# Side-chain swaps in a minibinder against a DUF2480 family protein

Target, a DUF2480 family protein from Bacteroidota: MESIPNKIANSGLITIDLEDYYINGERMQLDIAPWLFEGIILKEKDFRQHVKDHNWSQYQDAYVSVHCSEDAIIPQWAYMLLSSALAPHANRVIYGNAEVLETVLMEEALQKADLSEYHDKRIILKGCGHLPIPPQAYMKMVSLLQPLAKSIMFGEACSTVPIYKKK

Starting binder, 78 residues: MSEELLEELQEAAIRFFKRLGFDVEATKEEIKRRVRKAMTEKASRSFLRRLLRLAEKYKGDDDEVTDELIEALKKALR

Folding the sequences together gives this model.
Amino acid sequence: MESIPNKIANSGLITIDLEDYYINGERMQLDIAPWLFEGIILKEKDFRQHVKDHNWSQYQDAYVSVHCSEDAIIPQWAYMLLSSALAPHANRVIYGNAEVLETVLMEEALQKADLSEYHDKRIILKGCGHLPIPPQAYMKMVSLLQPLAKSIMFGEACSTVPIYKKK
Amino acid sequence: MSEELLEELQEAAIRFFKRLGFDVEATKEEIKRRVRKAMTEKASRSFLRRLLRLAEKYKGDDDEVTDELIEALKKALR
Repeated sequence: MESIPNKIANSGLITIDLEDYYINGERMQLDIAPWLFEGIILKEKDFRQHVKDHNWSQYQDAYVSVHCSEDAIIPQWAYMLLSSALAPHANRVIYGNAEVLETVLMEEALQKADLSEYHDKRIILKGCGHLPIPPQAYMKMVSLLQPLAKSIMFGEACSTVPIYKKK
Repeated sequence: MSEELLEELQEAAIRFFKRLGFDVEATKEEIKRRVRKAMTEKASRSFLRRLLRLAEKYKGDDDEVTDELIEALKKALR
């Protein structure tokens, strides 16, 4: 009779799904390459005019990544000006592409998480889902759990890869 | 990659953008950084060709500043 072989062995086993920490909301990209002089250098007067004319309300409540897709000469103050213009509208503004945005959002969500319930627990960090969870999120969760968890595994309850075990 | 050629190219680029009316005091360190990146990183090397094309497009008559940049870029691209 093998009907309940893992019932007691799975007691105190907690599965964490990183998708539960995923911040929902619109992602938007602002690429300033079209605002550059000949695609190669920022000209202050032209750039300030673009900032003045741009429809900033389109970013309302969005998570915005700002970058330049051209390898160009762009002074740091240009990105500061964009950050200032976006601040009244966007939920979050970062420098980078879409991948960097997802990494920053997960890093911040995990940094704020209350993980005290996982003290002395055996943790399974669930594998792939359908949301774009960056590898950094898995690394961050291990970093946060390792000081307090009994063990950390990756996968599913019946098929795990061991990562860490408390001595 | 020669530090002498790098410095020649950086200064020529600064003078070129100053000639075009840019405030180079506000941007000269970024110009230097971008030129160095283009000289040292394969993925950024196309910047030198783009700058060469820009220099050729905006070259004026008897334009020694732009000629210096064009010559330095041709040396860097060999």

The site consists mostly of target loops. One spans F37 to K43 and the other E70 to P75, together presenting the nonpolar F37, I40, I41 and I73 beside the acidic E38, E70 and D71. All structures and binding outcomes here are computed, not measured. Each variant is built on and compared with the template, the best design so far.

## 1. R50Y, K57R and Y58F

These binder swaps produce much looser predicted binding than the template. R50 forms a salt bridge with target E70 and hydrogen bonds to the backbone of G39 and D71. Y50 gives these up to lie against target I40 and bond to the E38 backbone. R57 keeps the salt bridge to target E38, while F58, lacking a hydroxyl, loses its hydrogen bond there. Removing arginine from an acidic patch is a plausible cause, though not an isolated one.

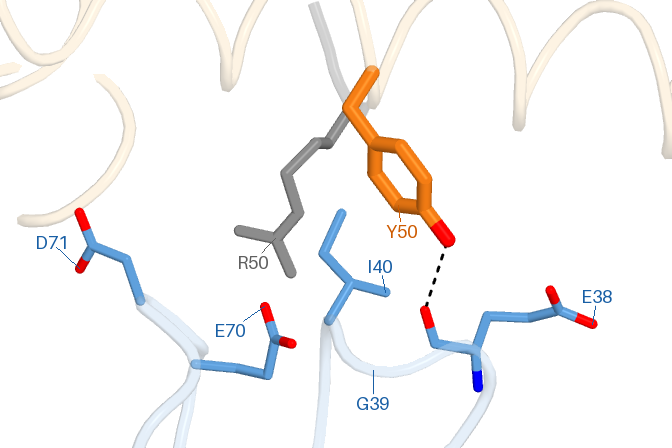
R50Y near target E38, G39, I40, E70 and D71, with the old side chain gray, the new one orange and target residues blue. In every panel, a dashed line is a polar contact in that particular model; the text goes by what most predictions agree on, which may be fewer bonds.

## 2. L20S, F47Q and R50H

The computed verdict on these swaps is sharply reduced binding. No reliable pose emerges, so only the old contacts can be read. L20 merely grazes target F37, but F47 covers I40 and I73, a surface ill suited to polar glutamine. Histidine at 50 also lacks arginine's reach and dependable charge.

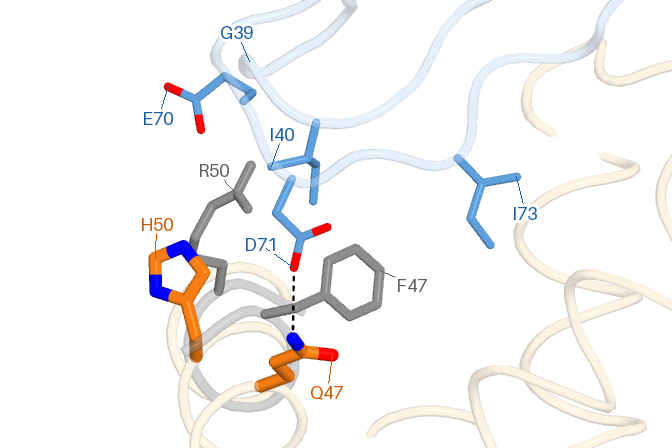
R50H and F47Q with target G39, I40, E70, D71 and I73.

## 3. K37N, S44Y and K57N

The predicted effect of this set is essentially null. None of the new side chains holds a steady contact, so binder S44's hydrogen bond to target D71 and K57's salt bridge to E38 disappear. Both may be dispensable, or offset by new contacts such as binder A26 meeting target E44 and W77.

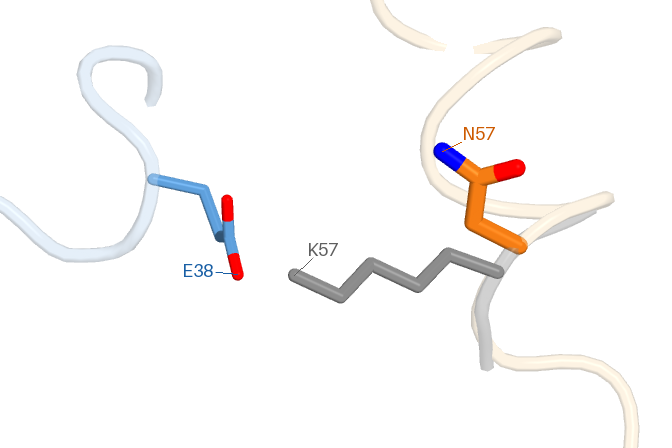
K57N beside target E38.

## 4. Y58R

Y58R produces predicted binding about equivalent to the template's. Arginine still rests on target F37 and replaces the hydrogen bond to E38 with a salt bridge. Its long aliphatic stem and charged tip apparently substitute for tyrosine's ring and hydroxyl.

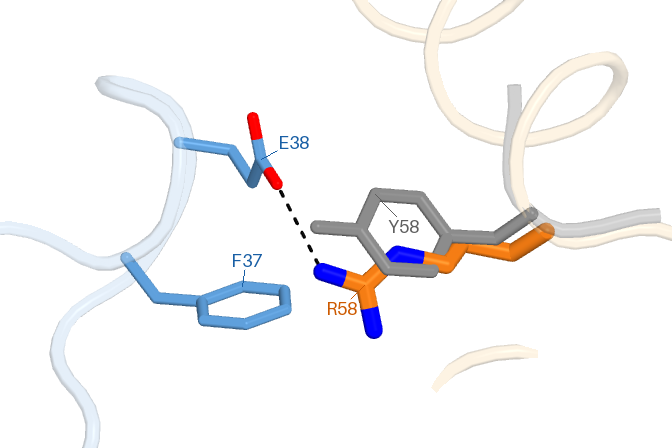
Y58R with target F37 and E38.

## 5. E30A

The computed verdict on E30A is improved binding, and this variant becomes the template. E30 lies against target I73 and I74, whereas alanine touches P75. Binder I31 gains target I41, R50 gains I40, and the A26 backbone bonds to W77. Removing a carboxylate from a nonpolar surface probably lets the helix settle more favorably.

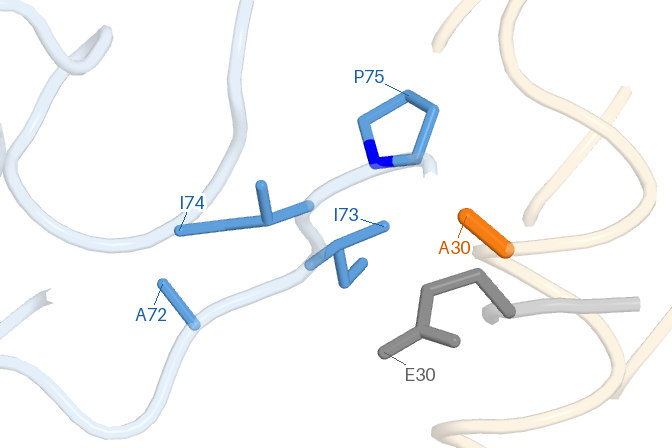
E30A with target A72, I73, I74 and P75.

## 6. V65I

V65I has no appreciable effect on predicted binding. Neither side chain, in the binder's fourth helix, makes steady contact with the target.

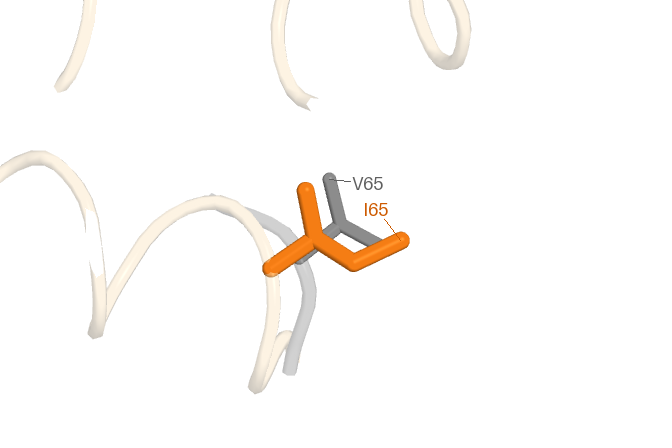
V65I, with no target residue near enough to draw.

## 7. A26I, R34I and F47M

Together these produce much looser predicted binding. I26 still touches target W77 but loses the backbone hydrogen bond. I34 trades a salt bridge with target D71 for nonpolar contact with I41, although binder K37 now pairs with D71. M47 no longer covers target I40 and I73. Any of these losses could contribute.

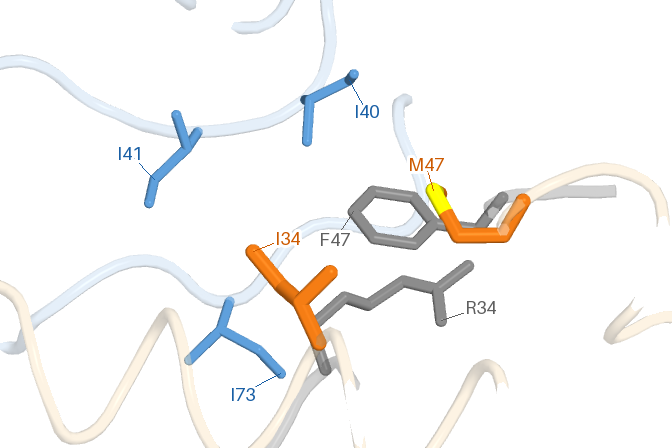
R34I and F47M with target I40, I41 and I73, the old binder laid onto the new pose.

## 8. F22Y, R33Y and R34K

The computed verdict here is roughly unchanged binding. Y22 keeps phenylalanine's contacts with target F37, I41 and K43, and K34 preserves the salt bridge to D71. Y33 loses only a glancing contact with target I74 and Q76. The chemistry at the main contacts is conserved, which may explain the tolerance.

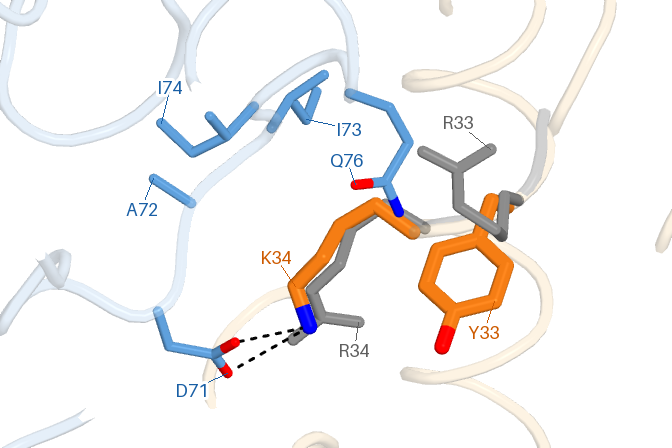
R34K and R33Y with target D71, A72, I73, I74 and Q76.

## 9. L51M

The predicted effect of L51M is about null. Methionine, similarly nonpolar and close in size, takes leucine's place against target I40.

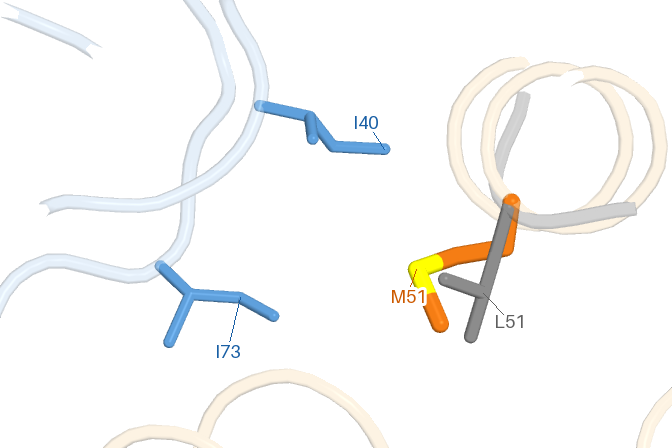
L51M with target I40 and I73.

## 10. F17K, R33K and L51F

This set produces far looser predicted binding, with no dependable pose. F17 sits on target I41 and I73, where lysine would put a charge against hydrocarbon. That seems a likelier cause than the conservative swap at peripheral R33, though a bulkier residue at 51, beside target I40, may also matter.

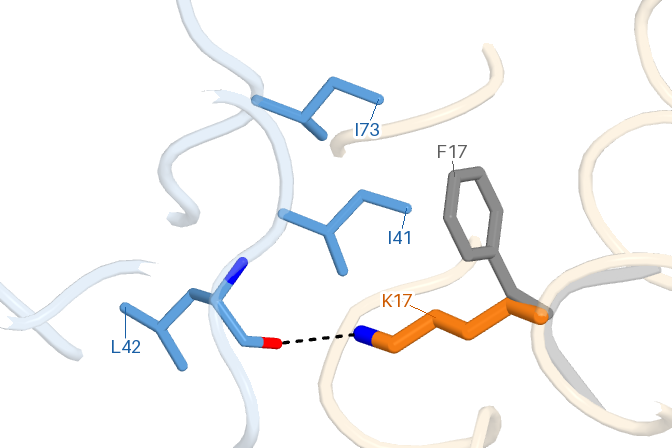
F17K with target I41, L42 and I73.

## 11. F17D, D23F and A26V

The computed verdict is greatly reduced binding, and the binder cannot be placed reliably. D23F removes a like charge near target E44, but any benefit is hidden. Aspartate at 17 would suit target I41 and I73 poorly, and β-branched valine may disturb the helix where A26 meets target W77.

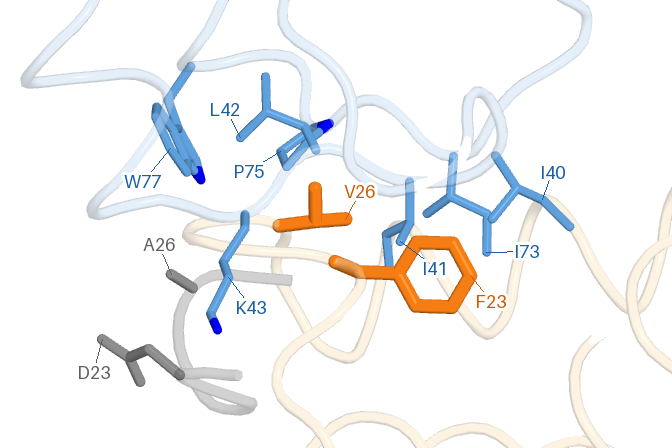
A26V and D23F with target I40 to K43, I73, P75 and W77, the variant laid onto the earlier design's pose.

## 12. L51Y

The predicted effect of L51Y is unfavorable. Tyrosine still touches target I40, but binder R50 loses its contact with that residue, F17 leaves target I73, and T27 leaves P75. Since methionine is tolerated here, the rigid, bulky ring probably displaces the surrounding packing.

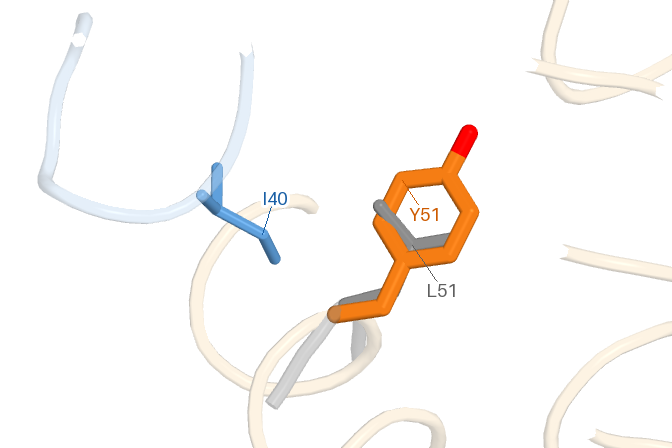
L51Y beside target I40.

## 13. I31G, R50I and K57L

These swaps produce much looser predicted binding and no trustworthy pose. Glycine removes the side chain covering target I41 and I73 and tends to destabilize helices. I50 and L57 cannot form the salt bridges to target E70 and E38. Variant 3 tolerates losing the latter, so positions 31 and 50 are the stronger suspects.

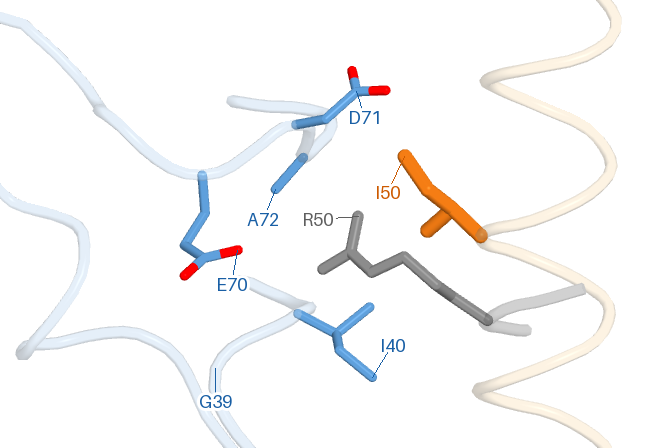
R50I with target G39, I40, E70, D71 and A72.

## 14. A26R, R34Q and S44H

The computed verdict on this set is improved binding, and it becomes the template, retaining E30A. R26 keeps alanine's packing and backbone bond with target W77 and adds a salt bridge to E44, despite approaching the like-charged R48. Q34 replaces the salt bridge to target D71 with a hydrogen bond while lying against A72 and I73. Binder H44 also bonds to D71, where serine has no steady contact in the previous template. The added polar contacts may explain the gain, but no swap can be credited alone.

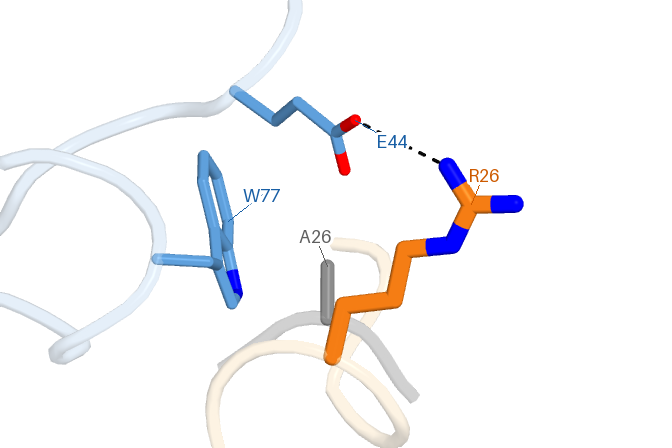
A26R with target E44 and W77.

## 15. D67E

D67E has essentially no effect on predicted binding. Neither acidic side chain in the binder's fourth helix engages the target steadily, and the template stands.

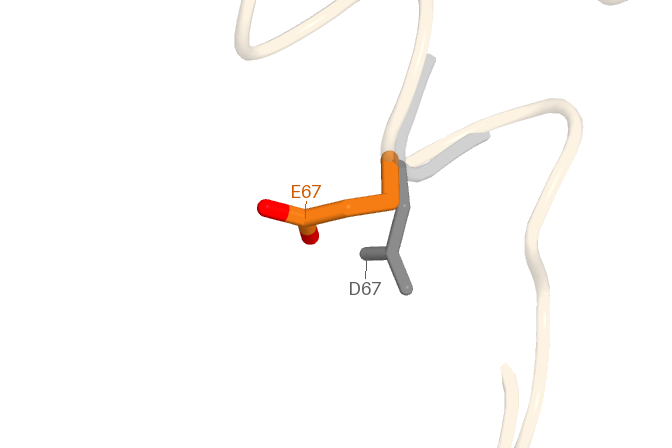
D67E, with no target residue close enough to be shown.

## The final design

The best design is variant 14, carrying A26R, E30A, R34Q and S44H. It is predicted to bind far better than the starting binder, with a confidently modelled interface.

Final binder: MSEELLEELQEAAIRFFKRLGFDVERTKEAIKRQVRKAMTEKAHRSFLRRLLRLAEKYKGDDDEVTDELIEALKKALR

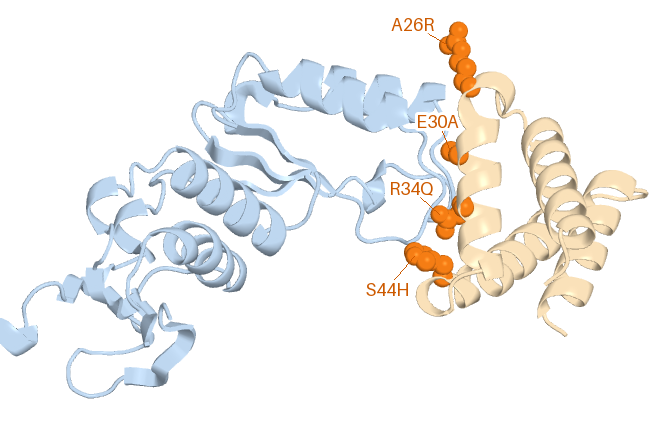
The final complex, with the target pale blue, the binder pale orange and side chains that differ from the start as orange spheres.

## What the predictions favor

The predictions favor nonpolar binder residues F17, I31 and F47 over target I40, I41 and I73, with an aromatic at 22 against F37. Position 30 does better with small alanine than with glutamate, and 51 accepts leucine or methionine.

Around this core, the favored design has R50 toward target E70, R26 toward E44 and W77, and hydrogen-bond donors at 34 and 44 toward D71. Binder position 58 accepts tyrosine or arginine beside target E38, while 57 appears more permissive.

The swaps to avoid are an aromatic ring at 51, charge at 17, glycine at 31, β-branching at 26, and replacement of F47 or R50. Only L51Y is tested alone, so the other cautions are inferences from combined swaps.